A tryptophan on a β-strand near the target's C-terminus is the most distinctive residue of this site, offering a broad aromatic face and a ring NH that can donate a hydrogen bond. The target is a Bet v1-like protein from leotiomyceta, and the binder is a 65-residue minibinder with two helices.

Target: MSLLTVESHITIDKPASEVFNFISTPSNWAGLHPGSARIIGEGITSSAVVGTRFIEVIDDGHRPVFDAHWVITRSVKDEFFQFQFPSDFAHGPFQEIVITYNITAKGEASTAFTRRMVSWVRPGADTSELAAFSENDMHNKYVAGVKARLEAK

Starting binder: MKITKKQAIERFKKVVKRFNKEFKEFDDSDPEDLEALTELFSAQVELVAIYLREAKEEERKEKKQ

The two are predicted to dock like this:
Amino acid sequence: MSLLTVESHITIDKPASEVFNFISTPSNWAGLHPGSARIIGEGITSSAVVGTRFIEVIDDGHRPVFDAHWVITRSVKDEFFQFQFPSDFAHGPFQEIVITYNITAKGEASTAFTRRMVSWVRPGADTSELAAFSENDMHNKYVAGVKARLEAK
Amino acid sequence: MKITKKQAIERFKKVVKRFNKEFKEFDDSDPEDLEALTELFSAQVELVAIYLREAKEEERKEKKQ
């Protein structure tokens, strides 16, 4: 059994509602993750509801293109947003991926944002592919990108 | 992706069977690993719940035909 967890934390100088509305809108994700090239689907240009399905195209120019098939499985306004990569679309080194956004207001214009990824690693997964998806630096760049885009407004 | 009620039930059975197997083989000396396992299990149950609701809605639409 091989479990992988990656967690990134950042404080964003914006209200919790603004952080939630931004990160729960999948069309905003393009370019935040290194290699997140585009988002394809319906219901992705506003806060996505539970059951929304979409594809995030990962194309960093160094590895084979990876289509992450996401489904939104939990959402609590201004607090919690969860999506997952179902096993019936398993691609790359992972059998299952669950990503959780936790949002905690620290004040009227200050928010703690945590992005947590938990996954099953596919038996016999290629070490180089696994490293590309599991490096803390990549995940830290994502949350820094969210902060940068929100604070630039 | 639409699935039938039968397919949703079969998926639920697979989720339970898989996590029963993983739980039996689990080394519980690391509480962070247990947390991760329960997060994965919980998320897959939520996904099955979504599929079941969709299958029930499709059955309702077909009966109105």

All structures and binding effects described here come from computation, not from experiment. Each design changes the incumbent, the best binder so far, and is compared with it. Changes always refer to binder residues.

## Design 1: R18K and D33V

R18, in helix 1, lies against the target's W120, while D33, in helix 2, grazes the target's L3. The design is far inferior by the score, and the starting binder stays. No reliable bound arrangement emerges, so there are no new contacts to explain the loss.

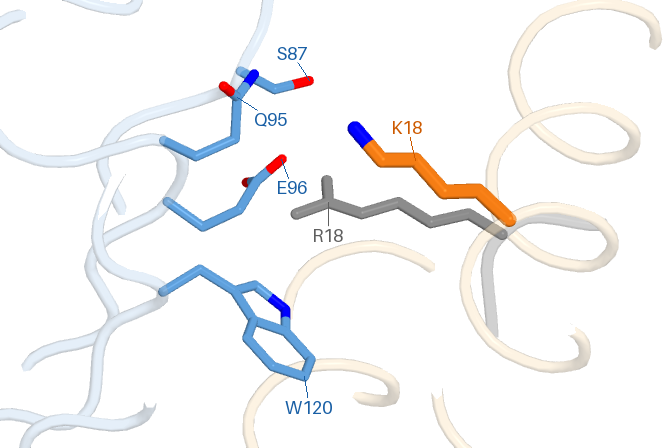
R18K, laid onto the earlier pose near target E96 and W120, with the old side chain gray, the new one orange and target residues blue. Here and below, any dashes link polar atoms that lie close in one sampled model; some don't hold up in repeat predictions, and the text doesn't count them.

## Design 2: R18Q and E39L

R18 rests on the target's W120, and E39, in helix 2, forms a salt bridge with the target's R116. The score is about level, so neither change is kept. Q18 still meets W120, and L39 reaches target V98, T100 and V118. Nonpolar contact may offset the lost salt bridges, at position 39 and between binder R11 and target D88.

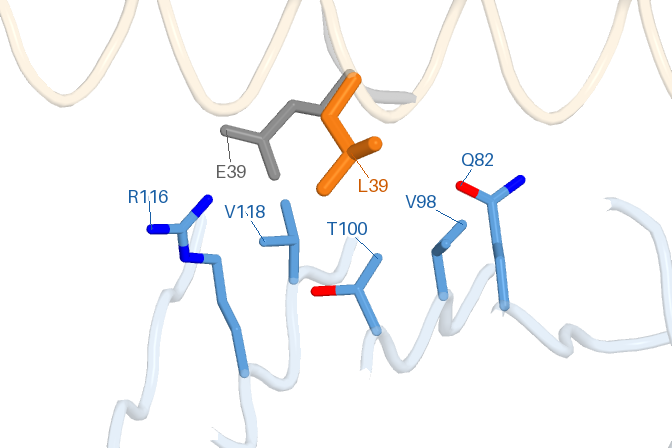
E39L with target V98, T100, R116 and V118.

## Design 3: R18K and E39T

The same two residues change, R18 on the target's W120 and E39 at its R116. Superior by the score, this design becomes the incumbent. K18 keeps W120 and adds a salt bridge to target E96. T39 hydrogen-bonds to R116 and touches target V118, while binder E35 takes over the salt bridge. Threonine's hydroxyl and methyl plausibly suit this mixed surface, though the two changes share the credit.

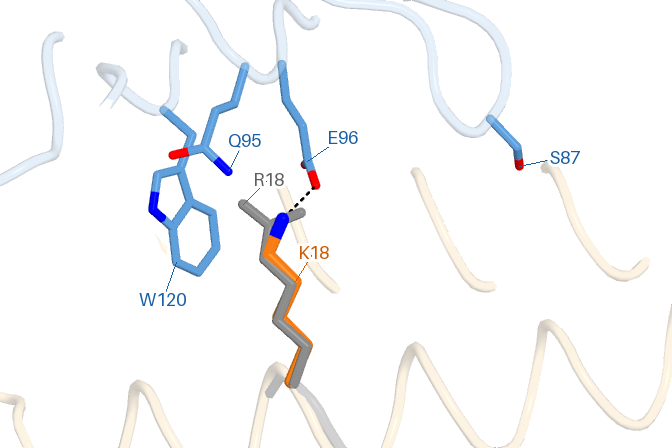
R18K with target S87, E96 and W120.

## Design 4: D33E and A36M

D33 and A36, both in helix 2, contact the target's L3. The result is essentially a tie, and the incumbent stands. M36 spreads across target L3, L4, T5 and V118, while E33 only brushes the target's M1 and L3. Touching more residues need not improve predicted binding.

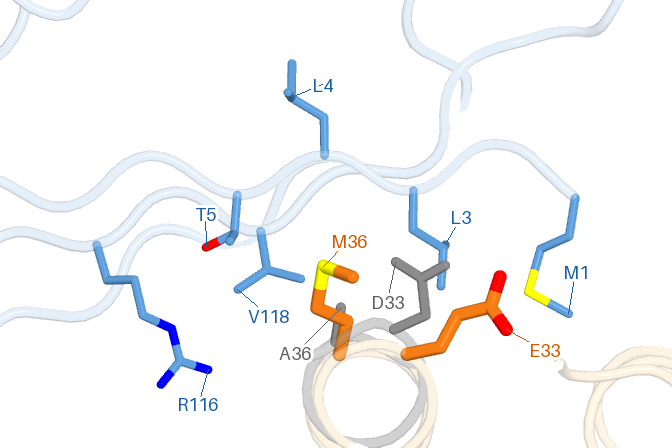
A36M and D33E with target M1, L3, L4, T5 and V118.

## Design 5: L40D and Q44H

In helix 2, L40 sits on the target's V118 and W120, and Q44 lies against its E96. By the score the design is far inferior, and it is dropped. No dependable pose is found. A carboxylate on that nonpolar patch would be costly to strip of water, a likely cause, although H44 may contribute.

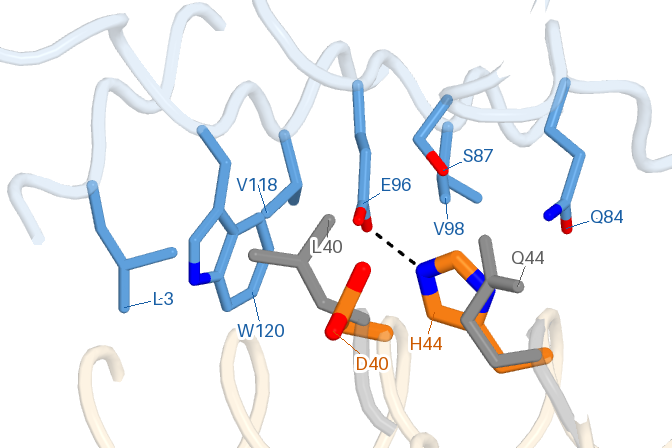
L40D and Q44H with target E96, V98, V118 and W120.

## Design 6: N20S and A43G

N20, in helix 1, has no lasting target contact. A43, in helix 2, touches the target's V98 and makes a backbone hydrogen bond with its Q84. This pair is superior by the score and is carried forward. G43 keeps the hydrogen bond, and binder T39 and L40 now reach V98. Losing the methyl may let the helix settle closer, but an indirect effect of S20, still away from the target, cannot be excluded.

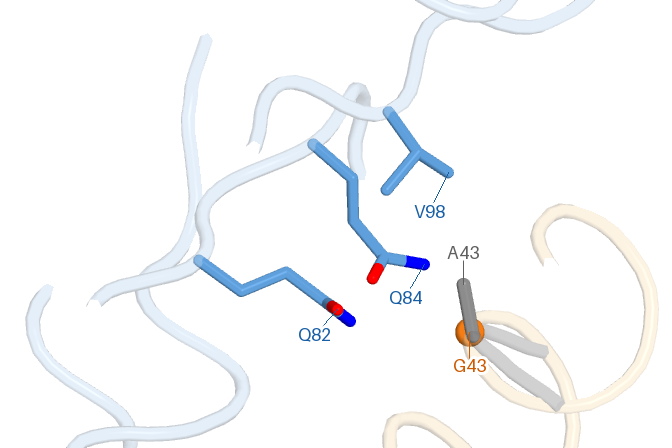
A43G with target Q82, Q84 and V98.

## Design 7: Q44N and L47D

Q44 contacts the target's E96, and L47, a turn further along, covers its V71, P86 and S87. The design is rejected as far inferior by the score. N44 hydrogen-bonds to E96 and D47 forms a salt bridge with target R53, but binder M1 loses its backbone hydrogen bond to R53. The new polar pairs probably cannot repay the loss of leucine's packing.

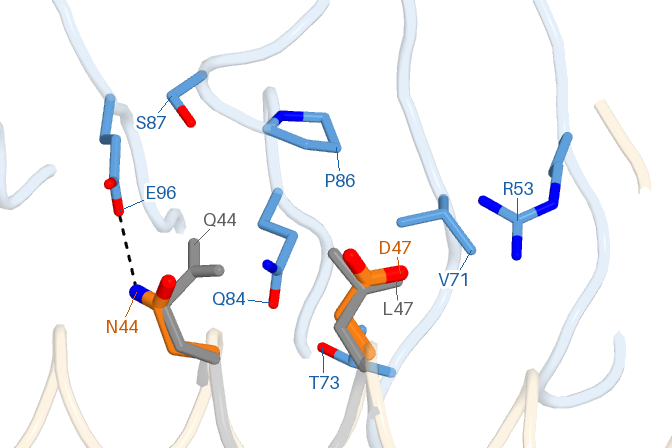
L47D and Q44N with target R53, V71, P86, S87 and E96.

## Design 8: E22D and E54Q

E22, in helix 1, touches the target's M1 and W120; E54, in helix 2, pairs with its R53. The incumbent survives, for the design is far inferior by the score. D22 retains only W120, Q54 trades the salt bridge for a hydrogen bond, and binder K18 slips off W120. Lost charge pairing and looser cover of the tryptophan may both matter.

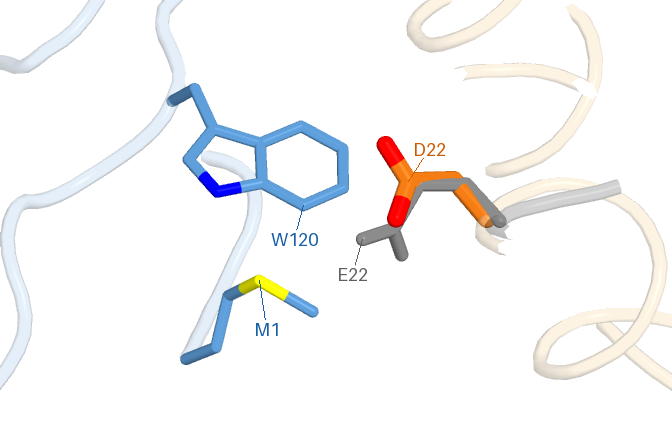
E22D with target M1 and W120.

## Design 9: L40Q and E46S

L40 lies on the target's V98, V118 and W120, while E46, in helix 2, barely reaches its T73 and R74. The design is inferior by the score and is discarded. Q40 hydrogen-bonds to the backbone of target E96 and V118 but leaves V98, S46 touches T73, and binder K18 loses its salt bridge. As in design 5, the patch seems to prefer leucine to a polar group, though neither design isolates position 40.

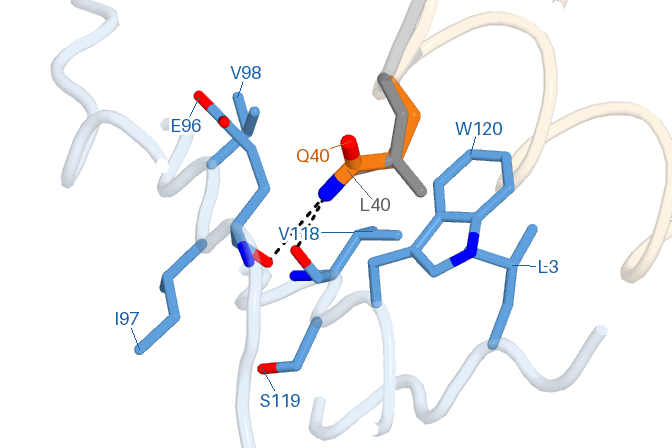
L40Q with target E96, V98, V118 and W120.

## Design 10: R11H and A36S

R11, in helix 1, hydrogen-bonds to the target's S87 and forms a salt bridge with its D88. A36 touches the target's L3. The score hardly moves, and neither change is retained. H11 merely rests on S87, while S36 hydrogen-bonds to target T5 and R116. Polar gains and losses may cancel.

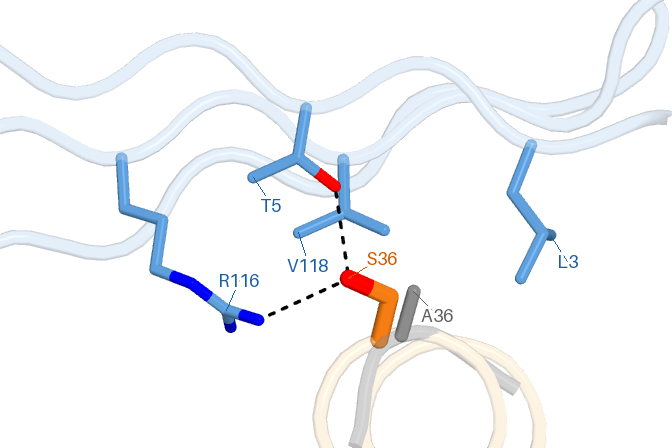
A36S with target L3, T5 and R116.

## Design 11: D33V and E46D

D33 lies against the target's L3, and E46 skims its T73 and R74. The design proves superior by the score and takes over as incumbent. V33 hardly touches L3, but D46 contacts T73, forms a salt bridge with R74 and hydrogen-bonds to target Q82. The shorter acid appears to place its carboxylate better, though V33 may also help. Both changes from design 1 are now in the incumbent, so their effect seems to depend on the surrounding sequence.

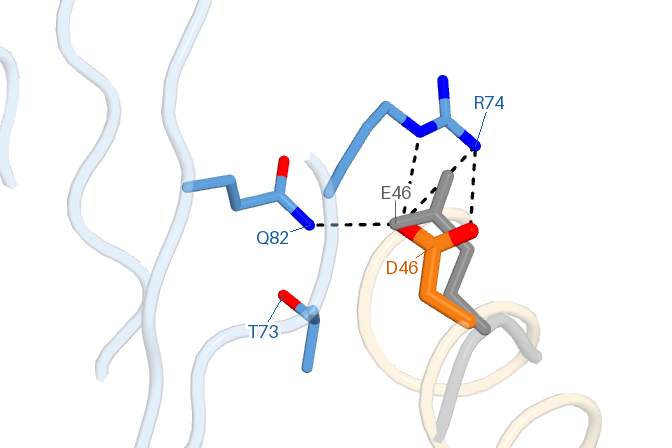
E46D with target T73, R74 and Q82.

## Design 12: E32K and T38G

Neither E32 nor T38, both in helix 2, holds a steady contact with the target. The design is about equal by the score and is set aside. K32 and G38 also stay clear, which probably explains why a charge reversal and a helix-weakening glycine pass unnoticed.

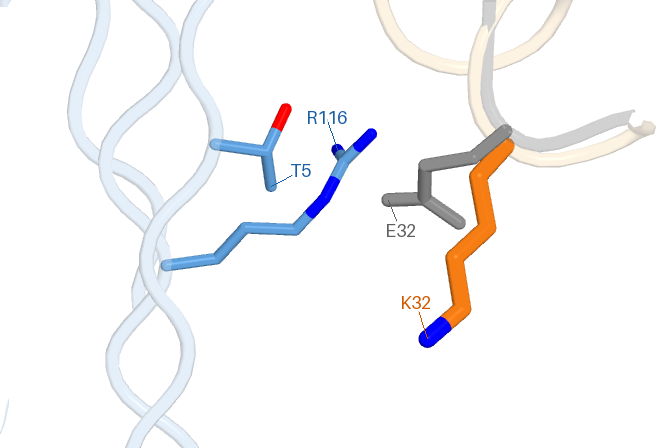
E32K with target T5 and R116.

## Design 13: F19Y and I50V

F19, in helix 1, rests on the target's W120. I50, in helix 2, contacts the target's V50, G51 and T73. By the score this design is superior, and both changes are kept. Y19 stays on W120 and adds hydrogen bonds to it and to target E96, while the binder's V50 touches only T73. The added hydroxyl is the likelier source of the gain, since it supplies polar partners without sacrificing the ring.

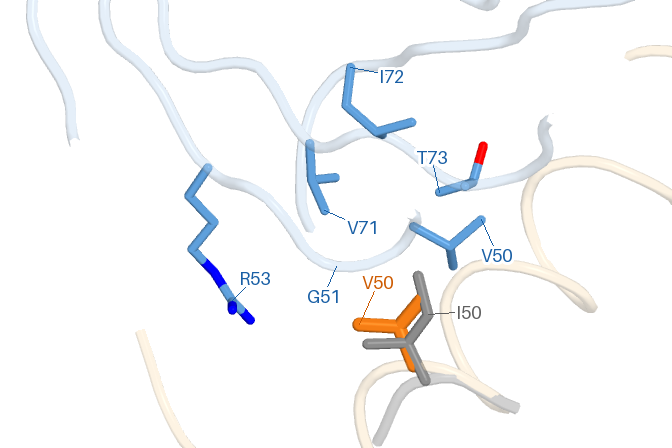
I50V with target V50, G51 and T73.

## Design 14: Y19M and E35Q

Y19 hydrogen-bonds to the target's E96 and W120, and E35, in helix 2, leans on its R116. The outcome is inferior by the score, leaving the incumbent in place. M19 makes no persistent contact and Q35 scarcely meets R116. This supports a role for tyrosine's ring and hydroxyl, although removing an acid beside R116 may cost something too.

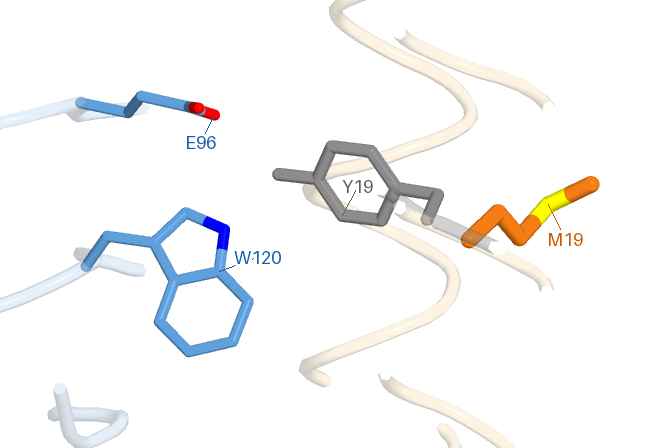
Y19M with target E96 and W120.

## Design 15: K18R and T39D

K18 pairs with the target's E96 and touches its W120. T39 contacts target V98 and V118 and hydrogen-bonds to R116. Inferior by the score, the design goes no further. R18 keeps both of lysine's partners, while D39 forms a salt bridge with R116 but loses V98. Together with design 3, this suggests that an acid suits this partly nonpolar spot poorly, although arginine at 18 accompanies the acid in both comparisons.

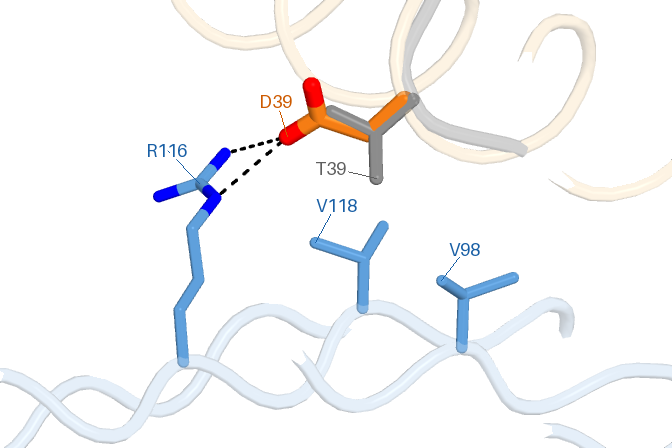
T39D with target V98, R116 and V118.

## Design 16: E22L and Y51H

E22 touches the target's W120, and Y51, in helix 2, grazes its R53, P86 and S87. The score shows no real difference, so the incumbent remains. L22 lies on W120 and H51 hydrogen-bonds to S87, but binder K18 and Y19 no longer pack against the tryptophan. Contacts seem to be exchanged with no net benefit.

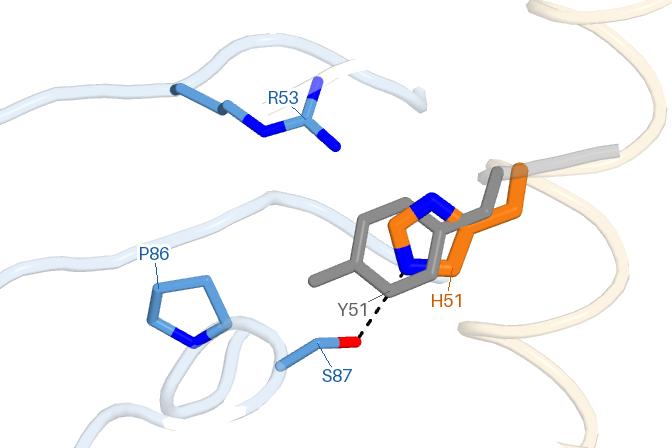
Y51H with target R53, P86 and S87.

## Design 17: T39I and Y51Q

T39 meets the target's V98, V118 and R116, while Y51 only brushes its R53, P86 and S87. This design is on a par by the score and is not adopted. I39 keeps both valines but loses the hydrogen bond to R116, and Q51 gains one to S87. Threonine's hydroxyl may be dispensable, or the new bond may compensate.

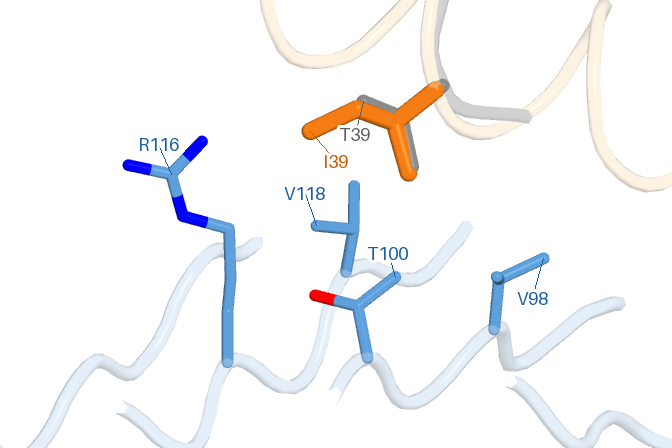
T39I with target V98, R116 and V118.

## Design 18: L37F and E54D

L37, in helix 2, contacts the target's L3 and W120, and E54 forms a salt bridge with its R53. The pair is inferior by the score and is abandoned. D54 preserves the bridge, but F37 leaves W120 and barely meets L3, and binder Y19 loses its hydrogen bond to W120. The bulkier ring probably fits poorly beside the tryptophan.

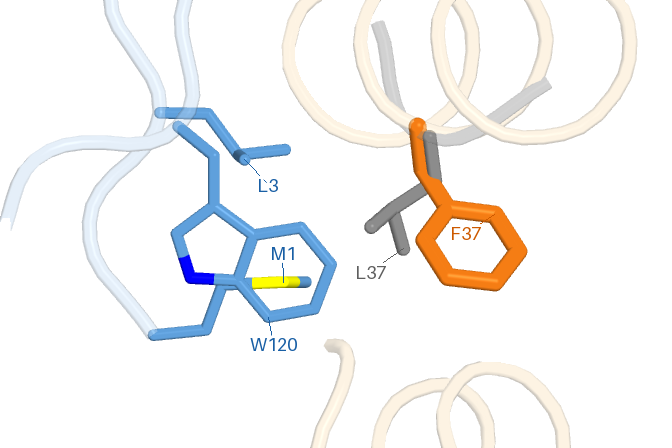
L37F with target M1, L3 and W120.

## Design 19: Q44K and D46G

Q44 hydrogen-bonds to the target's E96, and D46 engages its T73, R74 and Q82. The design comes out far inferior by the score and is not kept. K44 gains a salt bridge to E96, but G46 loses R74 and Q82, and binder K18 leaves W120. Removing aspartate's network is a likely cause, and a second lysine near E96 may add strain.

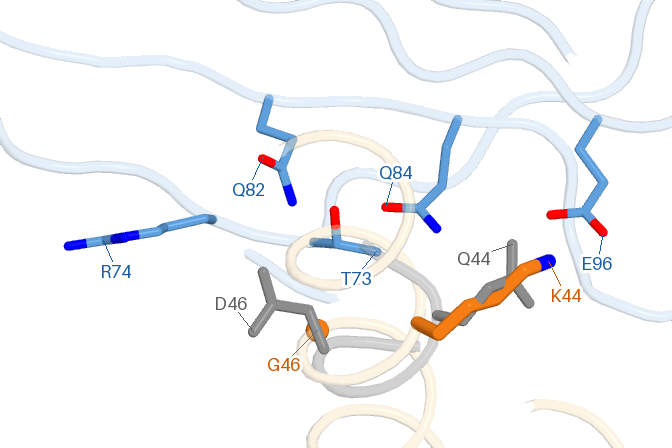
Q44K and D46G with target T73, R74, Q82 and E96.

## What the target wants

The best binder is design 13, far superior to the start by the score and with a confidently predicted interface. It carries R18K, F19Y, N20S, D33V, E39T, A43G, E46D and I50V.

Final binder: MKITKKQAIERFKKVVKKYSKEFKEFDDSDPEVLEALTTLFSGQVDLVAVYLREAKEEERKEKKQ

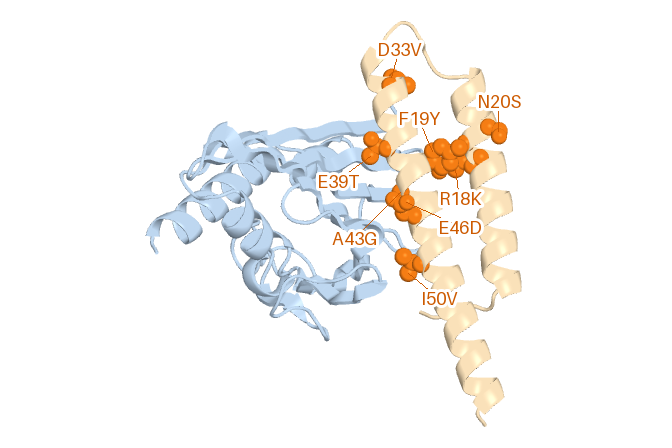
The final complex, with the target pale blue, the binder pale orange and side chains that differ from the start as orange spheres.

The predictions favor a nonpolar center, with binder L40 on target V98, V118 and W120, L37 on target L3 and W120, and L47 by target P86. Around W120 and E96, they favor tyrosine at binder position 19, lysine at 18 and glutamine at 44. Position 39 does best uncharged, and glycine suits 43, where the backbone meets target Q84. Acids are favored opposite two target arginines, with binder D46 at R74 and E54 at R53. Binder positions 32, 36, 38 and 51 appear tolerant.

Because changes came in pairs, these assignments remain inferences. The predictions argue against polar replacements at 40 and 47, a bulky ring at 37, and removal of Y19's ring or D46's carboxylate. They also disfavor buying a new salt bridge at the price of nonpolar packing.